# Mutating a minibinder against louse aralkylamine N-acetyltransferase

The target was aralkylamine N-acetyltransferase from Phthiraptera.

Target sequence: MDDIVYGSIHPEMYNDVIQHLRYNFFADEPLNKSLHLCKPGQPHDELEEFSLSVLNQGDSFLGILESTGEVVGVVLNGIKAERCTKLYNDPKLQKIFDFLGGVDEDVEALNNYNVNSILELKILSVDMKFRGRGIAGRLYEITENFARKKGFQLMRADATALFSQRVFEKYGFTTLKEVSYNEYPSKEAPLFTVEPPHKSFKLMVKQLK

Starting binder sequence: MKFLYKKGWELVRQVGYYFLFEKGDKALIVLYNPEANIKLMNYITREEAEKLKNAKTAEEYVEIMDKLM

All structures and changes in binding described here were computed, and none was checked by experiment.

## Asn33→Asp and Glu48→Asp

Here Asn33→Asp and Glu48→Asp raised predicted binding. The starting binder could not be placed reliably on the target, so there were no old contacts to compare. Neither Asp33, in a binder loop, nor Asp48, in its second helix, touched the target consistently, leaving the gain unexplained. This variant became the incumbent, the design on which the next mutations were made.

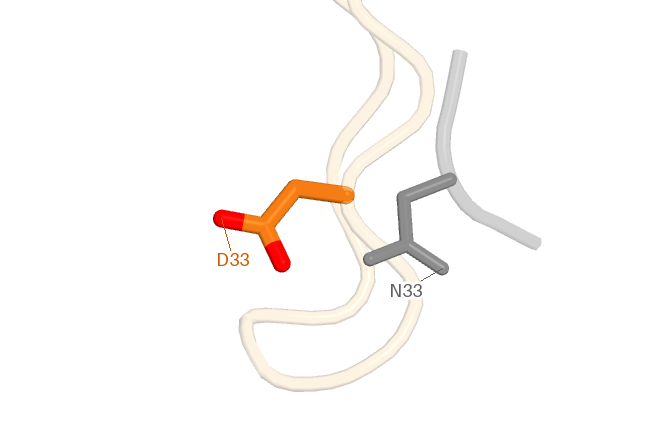
Asn33→Asp is shown with the old side chain gray and the new one orange; target residues, blue in close-ups, are too distant to appear here. Dashes in these pictures mark polar contacts in a single prediction; only those that persist from model to model count as bonds in the text.

## Lys2→Glu, Ala36→Arg and Asn37→Asp

With Lys2→Glu, Ala36→Arg and Asn37→Asp, the modelled grip on the target was tighter than before. Position 2, in the binder's first helix, gave up a faint contact with target Glu66. In the binder loop, position 36 still grazed target Arg138, and position 37 kept its backbone hydrogen bond to it. An aspartate may have suited that positive neighbor, but no mutation was tested alone. All three were carried forward.

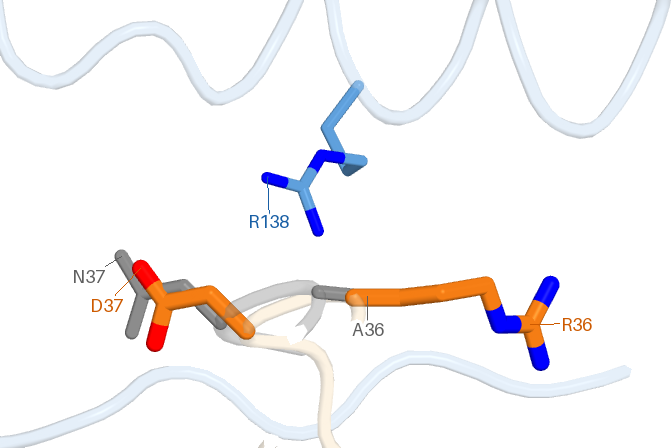
Asn37→Asp and Ala36→Arg are shown beside target Arg138.

## Ile38→Gly and Tyr43→Phe

The Ile38→Gly, Tyr43→Phe variant was expected to bind far less avidly than the incumbent. The binder's loop residue Ile38 had rested against target Arg138, whereas glycine only brushed that residue and target Ile4. On the binder's fourth strand, Phe43 preserved tyrosine's packing with target His10 and Met13, but Lys39 left target Asp3, and Leu40 moved from target Tyr6 to Ile142. Glycine, flexible and lacking a side chain, may have unsettled the entry to this strand. Neither mutation was kept.

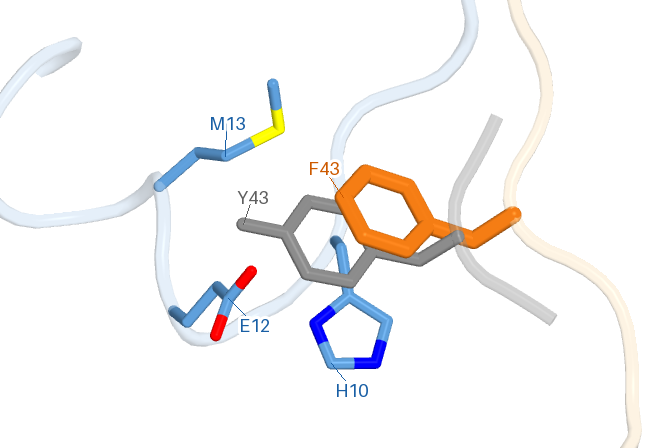
Tyr43→Phe is shown with target His10, Glu12 and Met13.

## Tyr18→His

On its own, Tyr18→His strengthened predicted binding. Neither side chain at this position on the binder's second strand made a lasting contact with the target. The gain belonged to this mutation, but its contacts offered no explanation. His18 joined the incumbent.

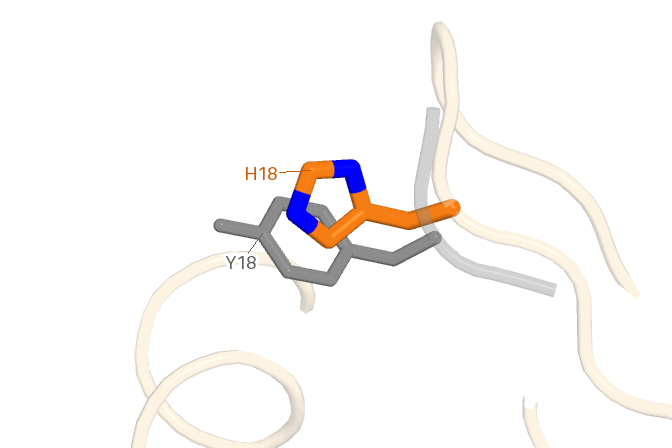
Tyr18→His is shown with no target residue near enough to draw.

## Ile29→Leu, Leu40→Tyr and Tyr43→Glu

After Ile29→Leu, Leu40→Tyr and Tyr43→Glu, the computed grip was much looser, and no reliable binding arrangement emerged. Binder Ile29, on the third strand, had lacked stable target contacts, but Leu40 had lain against target Tyr6, and Tyr43 against target His10 and Met13. Crowding at position 40 or the exchange of a ring for a charge at 43 could have disrupted that packing. The incumbent stayed.

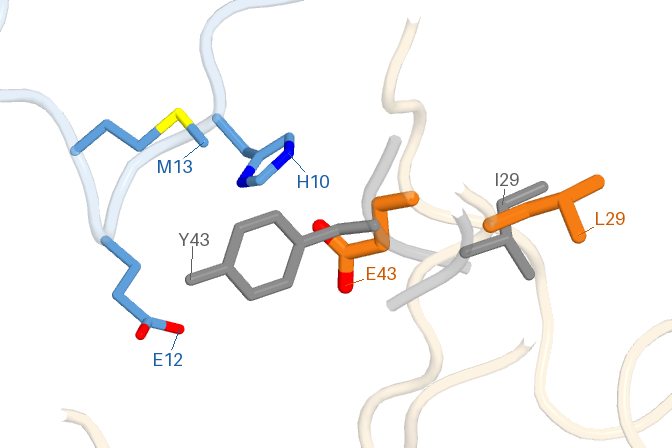
Tyr43→Glu and Ile29→Leu are shown with target His10, Glu12 and Met13.

## Trp9→Phe, Ile38→Ser and Tyr43→Phe

The variant carrying Trp9→Phe, Ile38→Ser and Tyr43→Phe was predicted to bind much less avidly than the incumbent. Binder loop position 9 had no persistent partner before or after, and position 43 kept its packing. Ile38 had nestled among target Tyr6, Arg138 and Ile142; serine retained Tyr6 and hydrogen-bonded to Arg138 but lost Ile142. Among other shifts, binder Arg36 lost its backbone hydrogen bond to target Arg138 and pressed against it, bringing two positive charges together. The variant was set aside.

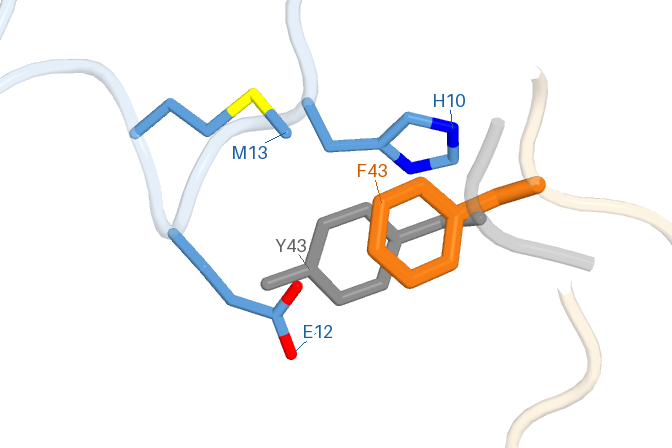
Tyr43→Phe appears alongside target His10, Glu12 and Met13.

## Met1→Leu, Asp37→Trp and Ile38→Val

Together, Met1→Leu, Asp37→Trp and Ile38→Val sharply lowered predicted binding and left the binder's placement uncertain. Binder Met1 had touched target Glu66 and made a backbone hydrogen bond to it, while binder Asp37 had made one to target Arg138. A bulky tryptophan beside a shortened side chain at 38 may have spoiled the loop's fit, although the three effects could not be separated. None was retained.

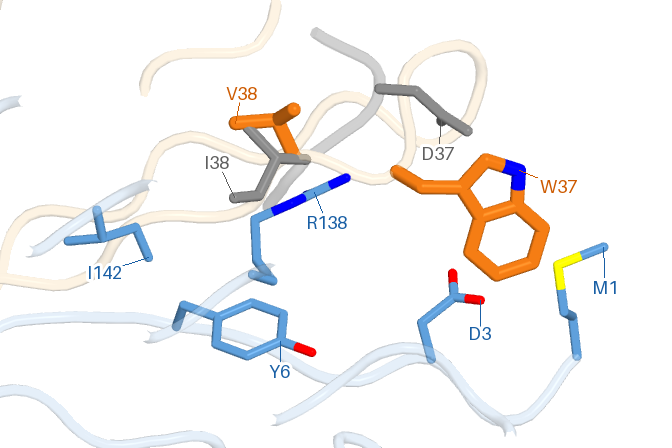
Ile38→Val and Asp37→Trp are shown with target Met1, Asp3, Tyr6, Arg138 and Ile142.

## Ile38→Ser

The Ile38→Ser variant's modelled grip was far looser than the incumbent's. Serine again touched target Tyr6 and hydrogen-bonded to target Arg138, but lost isoleucine's packing against Arg138 and Ile142. Binder Arg36 again traded its backbone hydrogen bond for a close approach to that target arginine's like charge. The lone mutation suggested that, in this background, a new hydrogen bond could not repay the lost nonpolar packing. Ile38 stayed.

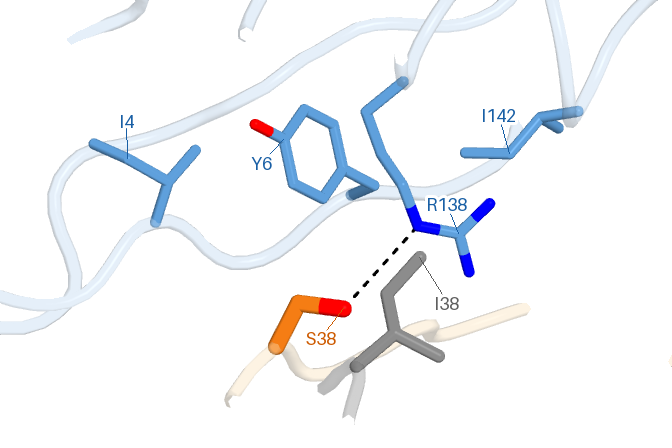
Ile38→Ser is shown among target Ile4, Tyr6, Arg138 and Ile142.

## Phe3→Lys and Ile38→Leu

The Phe3→Lys, Ile38→Leu variant was expected to bind far less avidly than the incumbent, and it had no dependable position on the target. Phe3, in the binder's first helix, had covered target Ile64 and the adjoining loop residues Glu66, Thr68 and Gly69. Lysine probably replaced that flat, nonpolar surface poorly, though leucine's different branching at 38 may also have mattered. Both mutations were dropped.

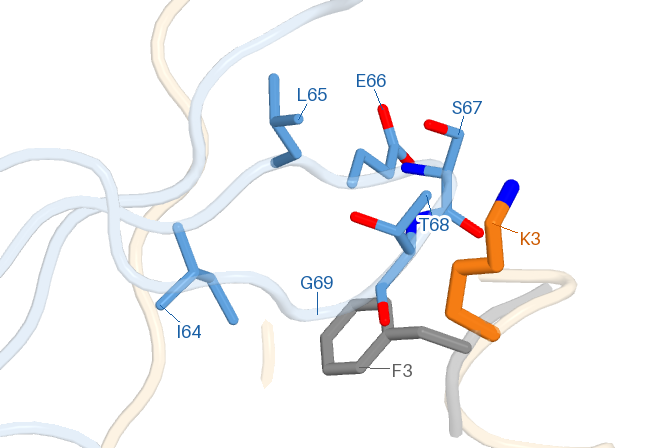
Phe3→Lys is shown near target Ile64 through Gly69, with the variant laid onto the earlier design's pose.

## Phe3→Tyr and Arg36→Lys

Here Phe3→Tyr and Arg36→Lys kept predicted binding about steady. Binder Tyr3 still lay against target Ile64, Thr68 and Gly69, though no longer Glu66, and binder Lys36 preserved the backbone hydrogen bond to target Arg138. Keeping a ring at one site and a positive charge at the other apparently disturbed little. With no clear gain, the incumbent remained.

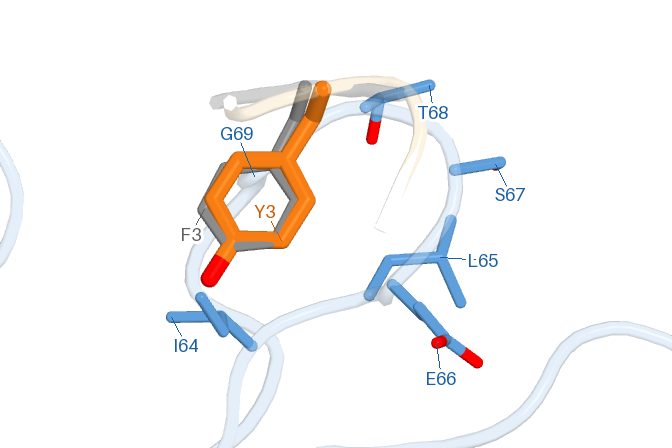
Phe3→Tyr is shown against target Ile64 through Gly69.

## Phe3→Tyr and Lys26→Ala

With Phe3→Tyr and Lys26→Ala, the computed grip was about as tight as before. Binder Tyr3 kept phenylalanine's partners and added target Ser67. On the binder's third strand, alanine removed Lys26's packing and salt bridge with target Glu12, and binder Met1 lost its backbone hydrogen bond to target Glu66. Either those interactions were worth little or gains offset losses. Neither mutation was adopted.

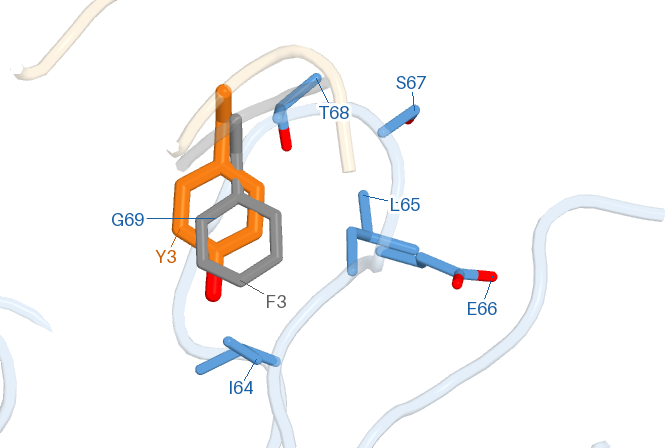
Phe3→Tyr appears beside the target stretch from Ile64 to Gly69.

## Tyr32→Pro, Ile38→Ser, Asn42→Trp and Tyr43→Phe

The variant combining Tyr32→Pro, Ile38→Ser, Asn42→Trp and Tyr43→Phe was predicted to bind more avidly than the incumbent. On the binder's fourth strand, Asn42 had only skimmed target Ser8, whereas tryptophan spread across target Gly7, Ser8, Phe61 and Ile142. Binder Phe43 kept the old ring's packing and added a backbone hydrogen bond to target Ser8. Binder Ser38 touched only target Tyr6, and position 32, on the third strand, still had no regular partner.

Elsewhere, salt bridges formed from binder Lys23 to target Glu12 and from binder Asp33 to target Arg138, while some contacts with target Glu66 and Thr68 disappeared. Ser38 had been costly alone and in a variant that included Phe43, so Trp42 or Pro32 probably made the difference. Tryptophan may have taken over the covering of target Ile142, or proline may have reshaped the following loop. All four mutations were carried forward.

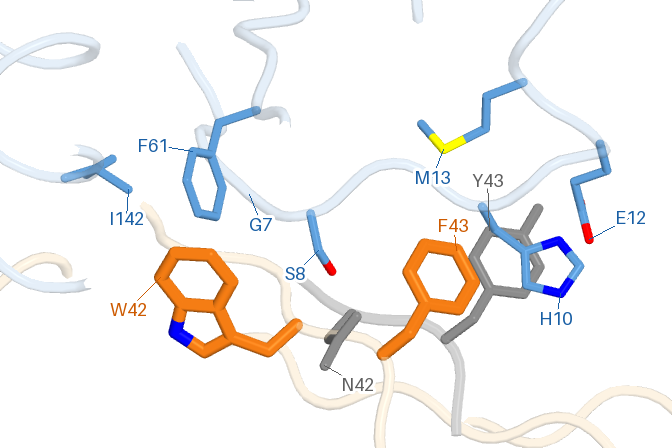
Tyr43→Phe and Asn42→Trp are shown with target Gly7, Ser8, His10, Glu12, Met13, Phe61 and Ile142.

## Asp33→His, Arg36→Asn, Asp37→Leu and Leu40→Met

In combination, Asp33→His, Arg36→Asn, Asp37→Leu and Leu40→Met greatly lowered predicted binding. The binder loop lost its salt bridges from Asp33 to target Arg138 and from Arg36 to target Glu141. Instead, His33 leaned on target Asn145, and Asn36 hydrogen-bonded to target Arg138 and Glu141. Binder Leu37 shed a like-charge encounter with target Asp3, and Met40 settled against target Tyr6 and Ile142. These apparent benefits seemingly could not replace the lost charge pairs, which also included binder Lys23 with target Glu12. The incumbent held.

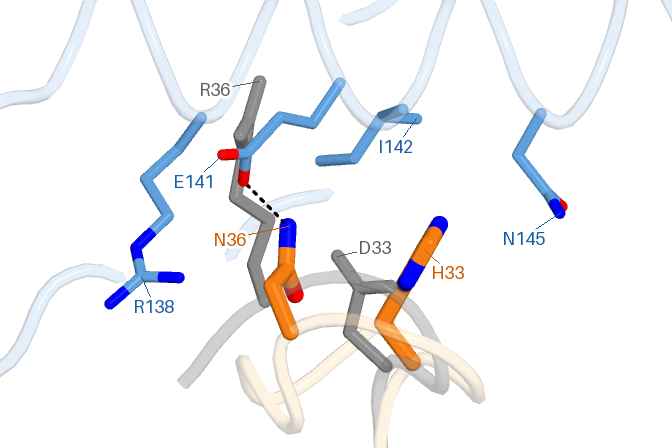
Arg36→Asn and Asp33→His are shown with target Arg138, Glu141, Ile142 and Asn145, with the old binder laid onto the new pose.

## Arg36→Ser, Asp37→Glu and Leu40→Lys

After Arg36→Ser, Asp37→Glu and Leu40→Lys, the predicted grip was much looser, and the complex could not be modelled with confidence. Serine could not reproduce binder Arg36's salt bridge to target Glu141, and glutamate kept a negative charge where Asp37 had approached target Asp3. Binder Leu40 had lightly touched target Val5, Tyr6, Arg138 and Ile142, a nonpolar and positive setting that probably suited lysine poorly. The variant was discarded.

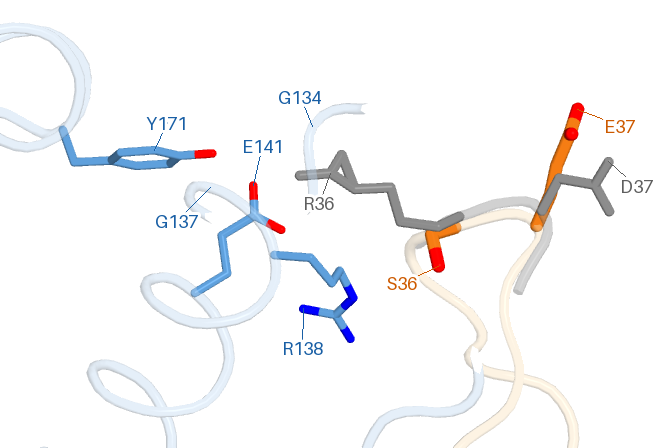
Arg36→Ser and Asp37→Glu are shown with target Gly134, Gly137, Arg138, Glu141 and Tyr171.

## Arg36→Glu, Ser38→Ile and Phe43→Met

The Arg36→Glu, Ser38→Ile, Phe43→Met variant was expected to bind far less avidly than the incumbent, and its docking was unresolved. Glutamate at binder position 36 may have repelled target Glu141, and methionine removed the ring that had met target His10 and Met13. Restoring isoleucine, where serine had touched target Tyr6, did not rescue the combination, and its own effect here was unknown. Nothing was carried forward.

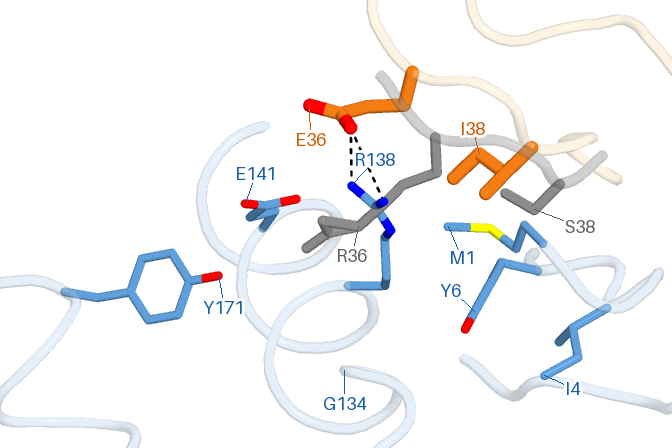
Arg36→Glu and Ser38→Ile are shown with target residues including Ile4, Tyr6, Arg138 and Glu141.

## Lys23→Met and Asp37→Asn

Here Lys23→Met and Asp37→Asn lowered predicted binding. On the binder's second strand, methionine reduced a salt bridge with target Glu12 to a glancing contact. Binder Asn37 removed the like-charge pairing with target Asp3 and scarcely met that residue. The lost bridge plausibly outweighed this relief, but neither mutation was isolated. The incumbent was retained.

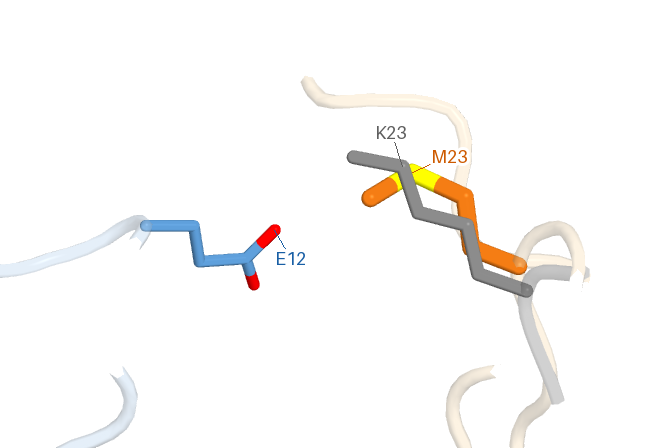
Lys23→Met is shown beside target Glu12.

## What this target wants from a binder

The best design overall came from the Tyr32→Pro, Ile38→Ser, Asn42→Trp and Tyr43→Phe variant, which inherited Lys2→Glu, Tyr18→His, Asn33→Asp, Ala36→Arg, Asn37→Asp and Glu48→Asp. It was predicted to bind far better than the start, with a confidently modelled interface.

Final binder sequence: MEFLYKKGWELVRQVGYHFLFEKGDKALIVLPDPERDSKLMWFITREDAEKLKNAKTAEEYVEIMDKLM

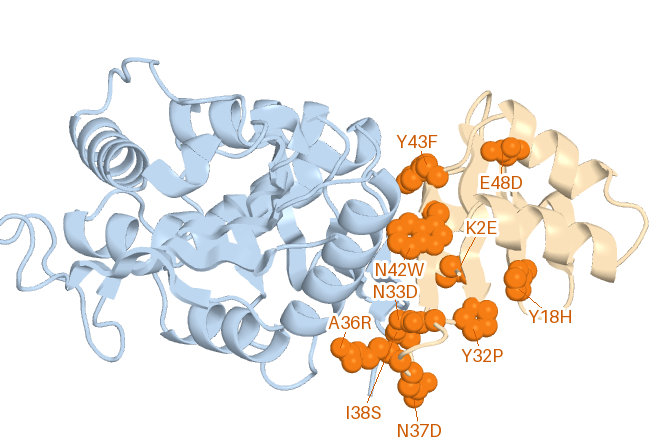
The whole final complex is shown with the target pale blue, the binder pale orange and the side chains that differ from the start as orange spheres.

The predictions favored a binder strand paired with the target's, with backbone hydrogen bonds from binder Lys39 and Met41 to target Ile4, Tyr6 and Ser8. Around it they favored aromatic side chains: Trp42 against target Phe61 and Ile142, a ring at 43 against target His10 and Met13, and phenylalanine or tyrosine at 3 against target Ile64 and its neighboring loop. Binder position 38 fared best as isoleucine until serine arrived together with Pro32, Trp42 and Phe43.

They also favored complementary charges, with binder Asp33 facing target Arg138, Arg36 facing target Glu141, and Lys23 facing target Glu12, although binder Lys26's bridge appeared dispensable in an earlier background. Variants that removed the favored pairs, put charges at binder positions 3, 40 or 43, or shrank position 38 without compensation were predicted to bind worse. Because most mutations came in groups, these preferences were largely inferences tied to the surrounding sequence.